The binder covers a largely hydrophobic surface on an acyltransferase from Alteraurantiacibacter aquimixticola, where helices and neighbouring loops present aromatic, aliphatic and methionine side chains alongside a few polar ones.

Target sequence: MFKVRGWRVEGHPVPEGRRCVFVAVPHTSNWDFIVFMGIANGVGMTPAFMGKHTLFKWPMGGFMREMGGVPVDRSAPGGIAGQMVEEFGKREEFMLVIAPEGTRSTTSRWKTGFYRIAMEAGVPLVCGFSDNARKVAGLGPAVMPTGDYHADMAKLFAFLDEETAIDAKAMIAAATAGQERMQG

Starting design, a helical minibinder of 69 residues: MTTEEKYRELVRQLRVMLESDSEEEKNRAADRFVIINYEYARETGMTPLEANNYVFDAAMREIAREEAQ

The two are predicted to dock like this:
Amino acid sequence: MFKVRGWRVEGHPVPEGRRCVFVAVPHTSNWDFIVFMGIANGVGMTPAFMGKHTLFKWPMGGFMREMGGVPVDRSAPGGIAGQMVEEFGKREEFMLVIAPEGTRSTTSRWKTGFYRIAMEAGVPLVCGFSDNARKVAGLGPAVMPTGDYHADMAKLFAFLDEETAIDAKAMIAAATAGQERMQG
Amino acid sequence: MTTEEKYRELVRQLRVMLESDSEEEKNRAADRFVIINYEYARETGMTPLEANNYVFDAAMREIAREEAQ
Repeated sequence: MFKVRGWRVEGHPVPEGRRCVFVAVPHTSNWDFIVFMGIANGVGMTPAFMGKHTLFKWPMGGFMREMGGVPVDRSAPGGIAGQMVEEFGKREEFMLVIAPEGTRSTTSRWKTGFYRIAMEAGVPLVCGFSDNARKVAGLGPAVMPTGDYHADMAKLFAFLDEETAIDAKAMIAAATAGQERMQG
Repeated sequence: MTTEEKYRELVRQLRVMLESDSEEEKNRAADRFVIINYEYARETGMTPLEANNYVFDAAMREIAREEAQ
């Protein structure tokens, strides 16, 4: 365990090679992105994130890129997954943070693009968590995707019950319900 | 706003994001933070990420001092 200025950062080390898809939970709004980037920097990480390429227009484009944003064009050949696999190929270290779309509310729908990216790039998934009430943040164990989405989500989030106050079962249910309804 | 005033406002808005129970208040704070951070970073020769980190460290130090009291 290590401390960062009154916050505790707990959990597992950054994966070897510093290449992963980093699933941020719980994610409810744009504010927690700013907080997450600050926490990550405090522990020596500089995660990247992706955003729709139109968000990289003036006046926000410079800010987005300099915070680590990677523009994606959802209509481009190869899709989002192909674009991120290409980015993984360009960089020796790349920790791509993704908040599953649709998690701003209590809806049960997750987008599973993060899983496809990890599968196609051949990198582990890592849960990044933040418990603002207790001022604890950290990483879960690295999970190499196997193609069994439900099993992999269970592995990804199971540590939450043991290491945090975040409800692992609720998180797994939210993650897997989204898969049942996702259409590309 | 002066550069010093921008710094203090950035710390304040970040603390709202860290400490508020209101999602709407946190979202408004984030919107304001982004605008001011961009201006502050340019004025101080930092990148927006460097300024974010600088201000985040300051906010965390304030919270830690208050919690130790």

All structures and outcomes here are computed, and none has been tested in the laboratory. Each trial makes a substitution in the best binder so far, called the parent sequence, and is judged against it.

For the K26V variant, which way, if any, does binding to the target change?

Prediction: Binding deteriorates. Lys26, in the binder's second helix, lies against target Trp31. Valine may be too short to replace lysine's long hydrocarbon stem, but the variant cannot be placed reliably, so its contacts are unknown.

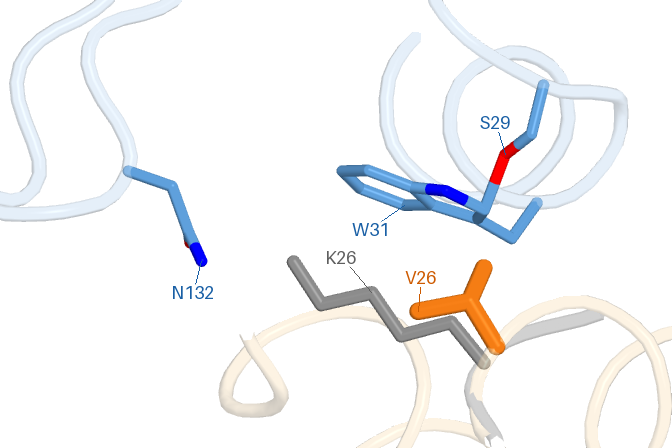
K26V laid onto the parent's pose near target Ser29, Trp31 and Asn132, with the old side chain gray, the new one orange and target residues blue. These views use one predicted model apiece and draw its polar contacts as dashes; the discussion ignores those that don't recur across predictions.

Does N37V disrupt the binder's association with the target?

Prediction: Yes, association is disrupted. Binder Asn37, in the second helix, rests on target Phe63, whereas valine yields no dependable binding geometry. Despite the hydrophobic neighbour, a side chain branching close to the backbone may fit poorly.

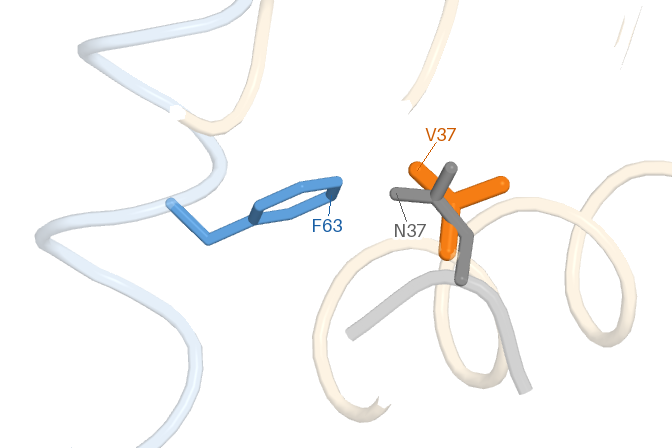
N37V beside target Phe63.

Does N27E help, hurt or make no difference?

Prediction: It is roughly neutral. Asn27, in the binder's second helix, only grazes target Ser29, Asn30 and Trp31. Glutamate forms a salt bridge with target Arg104, perhaps gaining no more than it loses by shedding water. The parent sequence stays.

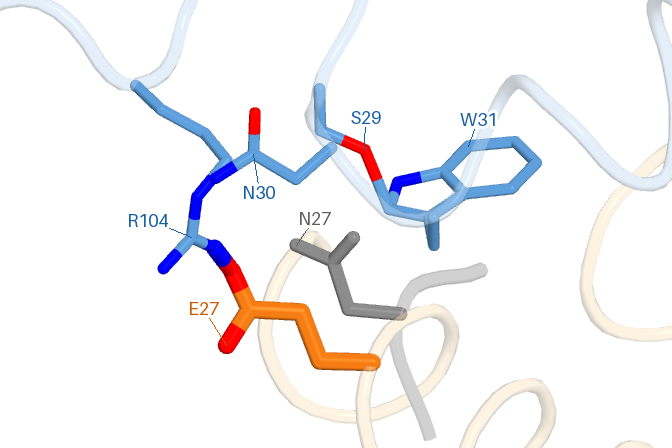
N27E with target Ser29, Asn30, Trp31 and Arg104.

Would ordering P48S give me a better binder than I have now?

Prediction: Yes, a far better binder. Pro48, at the start of the binder's third helix, touches target Phe63 and Glu66. Serine keeps both, reaches target Met67, and hydrogen-bonds to Glu66 through its side chain and backbone. Proline has neither a hydroxyl nor a backbone NH, which plausibly explains the gain. Binder Tyr38, Thr47 and Leu49 also pick up target Gly62, Glu66 and Met37, respectively. P48S is carried forward.

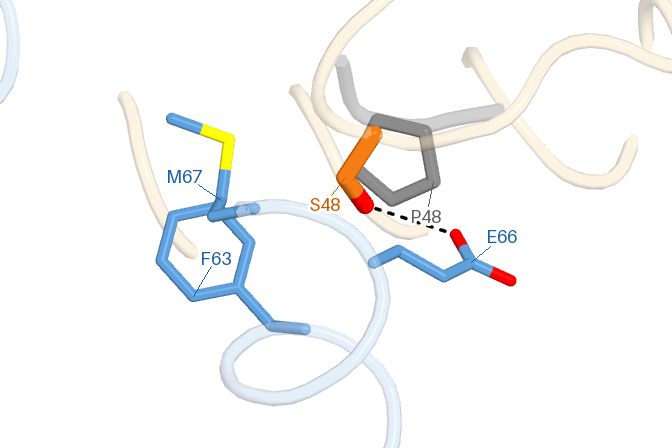
P48S with target Phe63, Glu66 and Met67.

How would you characterise the impact of S48I on the bound state?

Prediction: The bound state is greatly destabilised, and no trustworthy arrangement emerges. Isoleucine removes the hydroxyl that bonds to target Glu66, and its bulk may crowd the start of the helix.

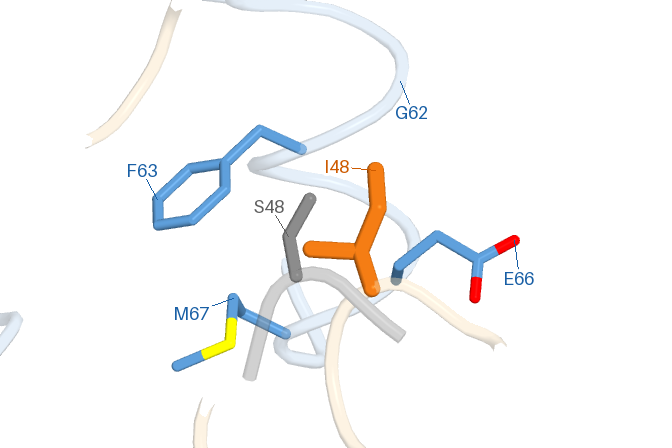
S48I with target Gly62, Phe63, Glu66 and Met67.

In which direction, if any, does L14K move binding?

Prediction: Binding deteriorates sharply. Leu14, in the binder's first helix, only brushes target Ile34 and Val35, yet the lysine variant has no reliable placement. Such light contact hardly explains the loss; the charge may disturb the binder's own hydrophobic packing.

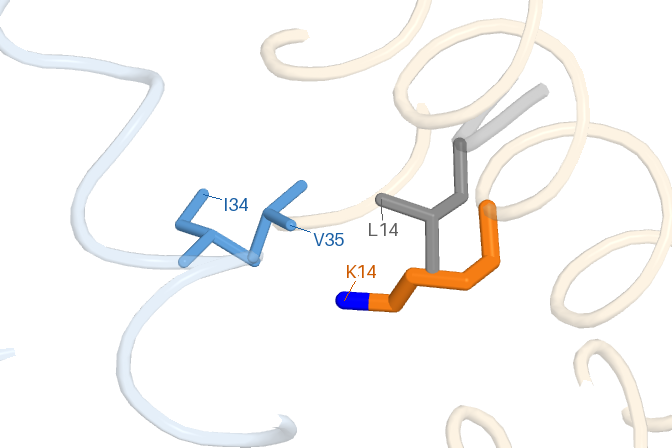
L14K near target Ile34 and Val35.

Does S48V disrupt association with the target?

Prediction: Yes, severely. Valine retains serine's packing partners and the backbone hydrogen bond to target Glu66, but loses the side-chain bond, suggesting that the hydroxyl matters. Binder Leu49 also leaves target Met37, and binder Asn52 loses a hydrogen bond to the backbone of target Ile34.

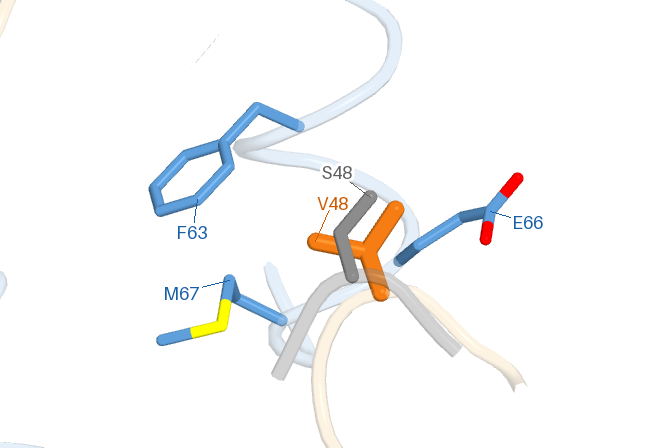
S48V with target Phe63, Glu66 and Met67.

How does F56L rate: helpful, harmful or neutral?

Prediction: It hurts. Phe56, in the binder's third helix, spans target Val35, Gly38 and Ile39, while leucine misses Val35. A broad ring probably covers the flat surface around glycine better. New packing appears elsewhere, but binder Asn53 loses its hydrogen bond to target Asn41.

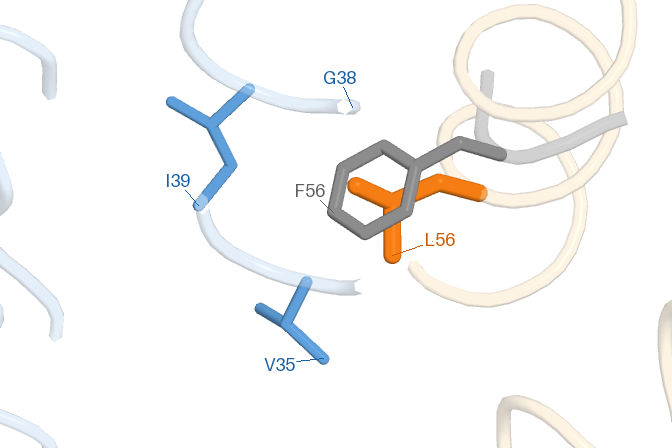
F56L with target Val35, Gly38 and Ile39.

Would I get a better binder by ordering N37F?

Prediction: No, a worse binder. Phenylalanine keeps target Phe63 and adds Met67, but the surrounding contacts rearrange. Despite other gains, binder Val34, Tyr38 and Thr47 lose target Phe63, Gly62 and Glu66, respectively. The ring may displace well-seated neighbours.

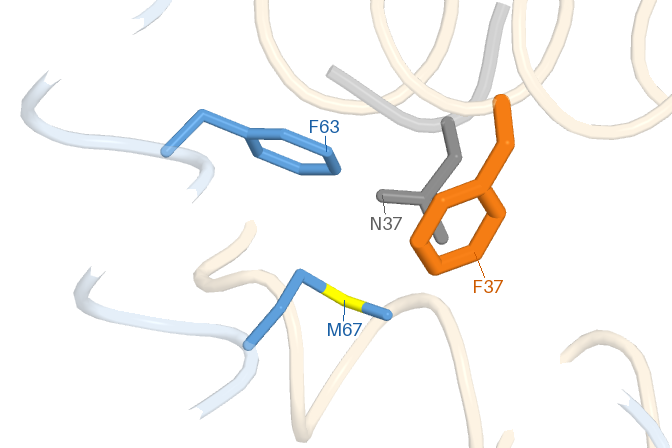
N37F with target Phe63 and Met67.

What does V34M do to the bound state?

Prediction: The bound state is stabilised. Val34, in the binder's second helix, contacts target Met60 and Phe63; methionine contacts target Asn30 and Phe63. Its flexible reach and greater liking for helices may both contribute, although binder Leu49 loses target Met37. V34M joins P48S in the parent sequence.

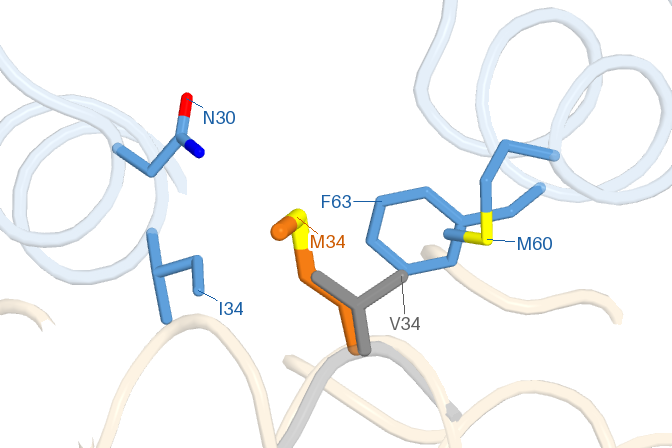
V34M with target Asn30, Ile34, Met60 and Phe63.

For the L49W variant, what is the direction of any change in binding?

Prediction: Binding deteriorates greatly. Leu49, early in the binder's third helix, sits against target Met67. With tryptophan the bound geometry is uncertain, possibly because the large, rigid ring finds no room.

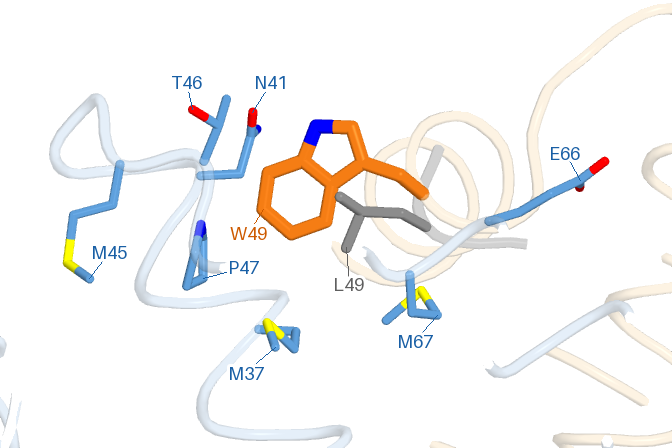
L49W with target residues including Met37, Thr46, Pro47 and Met67.

Does E23L disrupt the binder's association with the target?

Prediction: Yes, association is disrupted. Glu23, in the binder's second helix, both touches and hydrogen-bonds to target Trp31. Leucine preserves only the packing, suggesting that the tryptophan benefits from a polar partner here.

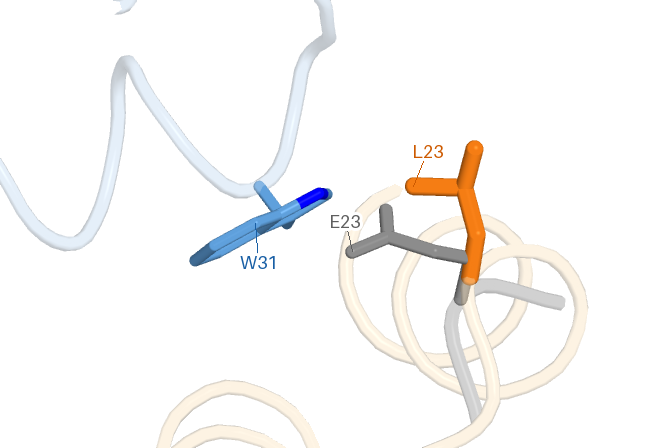
E23L beside target Trp31.

Does L18R help, hurt or leave binding alone?

Prediction: It hurts badly. Leu18, in the binder's first helix, meets target Val35 and makes a backbone hydrogen bond to target Asn132. Arginine lies against target Trp31 instead, and the binder shifts. Other contacts form, but binder Met17 and Glu23 lose hold of Trp31. The nonpolar spot at Val35 probably accommodates charge poorly.

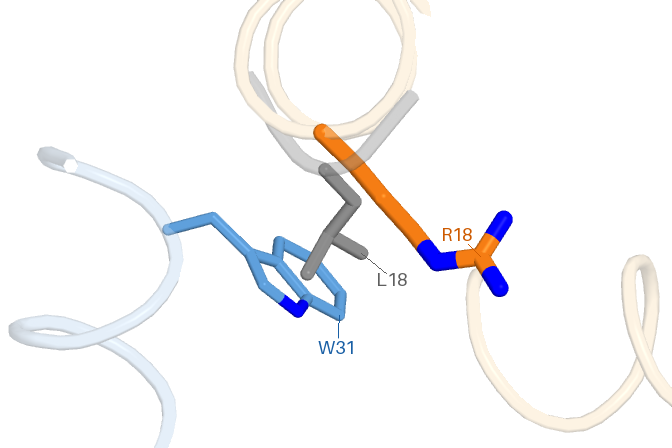
L18R near target Trp31, with the old binder laid onto the new pose.

Would ordering N52I improve on my present binder?

Prediction: No, it gives a far worse binder. Asn52, in the binder's third helix, touches target Met67 and hydrogen-bonds to the backbone of target Ile34. Isoleucine keeps Met67 but cannot supply that bond, a likely cause of the loss. Binder Ala64 also leaves target Arg5, and new contacts elsewhere do not compensate.

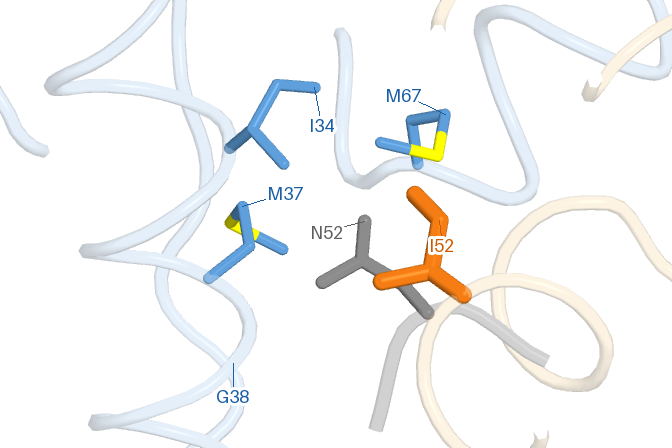
N52I with target Ile34, Met37, Gly38 and Met67.

How does E67Q affect the bound state?

Prediction: The bound state is essentially unaltered. Glu67, near the end of the binder's third helix, forms a salt bridge with target Arg5. Glutamine gives this up and merely skims target Lys135, while binder Leu49 regains target Met37. The bridge appears dispensable, though the parent sequence keeps Glu67.

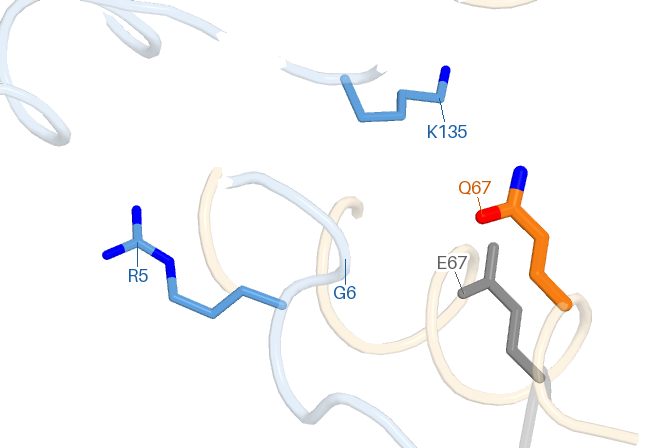
E67Q with target Arg5, Gly6 and Lys135.

Which way, if at all, does binding change with L49R?

Prediction: Binding improves. Where leucine touches only target Met67, arginine also lies along target Thr46 and Pro47 and hydrogen-bonds to the backbones of Pro47 and Met67. Unlike tryptophan, it has a slender, flexible stem, which probably lets its polar tip reach those carbonyls. L49R is carried forward.

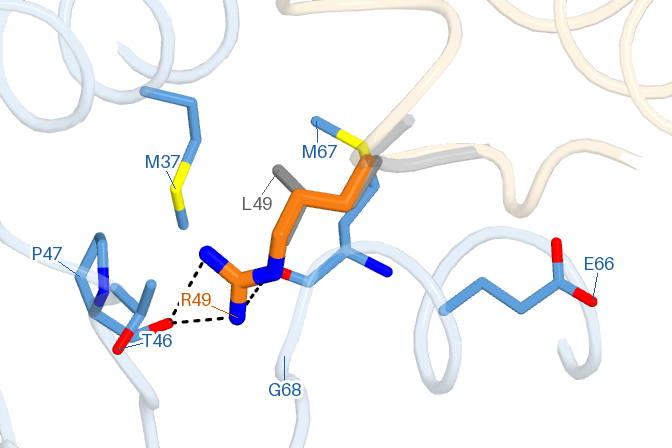
L49R with target residues including Thr46, Pro47 and Met67.

Does F56L disrupt association now that the parent sequence also carries V34M+L49R?

Prediction: Yes, severely. Binder Phe56 now covers target Phe2, Gly38 and Ile39, of which leucine retains only Gly38. Binder Met60 also loses target Val4, and gains elsewhere fall short. The ring's breadth again seems important.

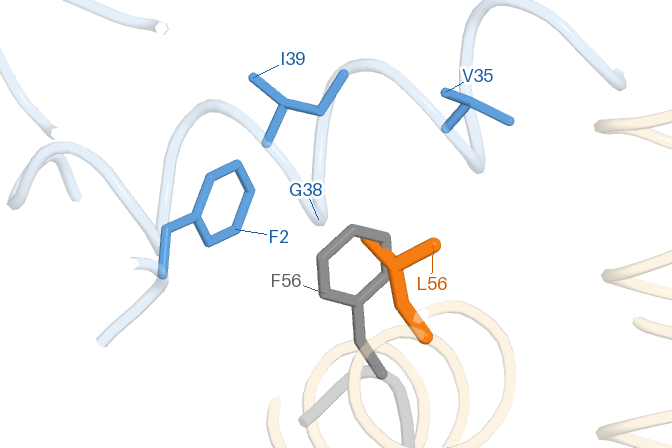
F56L with target Phe2, Val35, Gly38 and Ile39.

Which design comes out best?

The P48S+V34M+L49R variant is predicted to bind far better than the starting design, and its interface is modelled with confidence.

Final sequence: MTTEEKYRELVRQLRVMLESDSEEEKNRAADRFMIINYEYARETGMTSREANNYVFDAAMREIAREEAQ

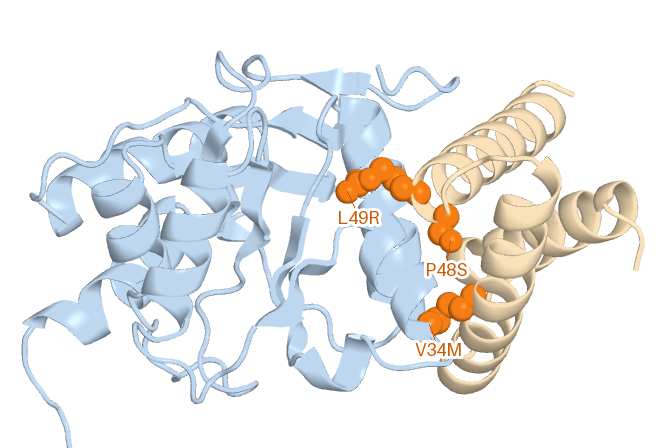
The whole final complex, with the target pale blue, the binder pale orange and the P48S+V34M+L49R side chains as orange spheres.

What does this target want from a binder?

The predictions favor a hydrophobic centre: binder Met17 and Leu18 over target Trp31, Ile34 and Val35, a flexible methionine at binder position 34 against target Phe63, and an aromatic ring at binder position 56 across target Gly38 and Ile39.

They also favor well-placed hydrogen-bonding groups on the binder: a small serine at 48 for target Glu66, a long arginine at 49 for the backbone of target Pro47 and Met67, and glutamate at 23 for target Trp31. Asparagine is preferred to isoleucine at 52, although its bond to target Ile34 is absent from the final model. Binder Lys26 and Asn37 outperform the replacements tried.

The predictions argue against positive charge at binder positions 14 and 18, tryptophan at 49, leucine at 56, and exchanging the polar side chains at 23, 37, 48 or 52 for hydrophobic ones. Adding a salt bridge at 27 or removing one at 67 is expected to matter little.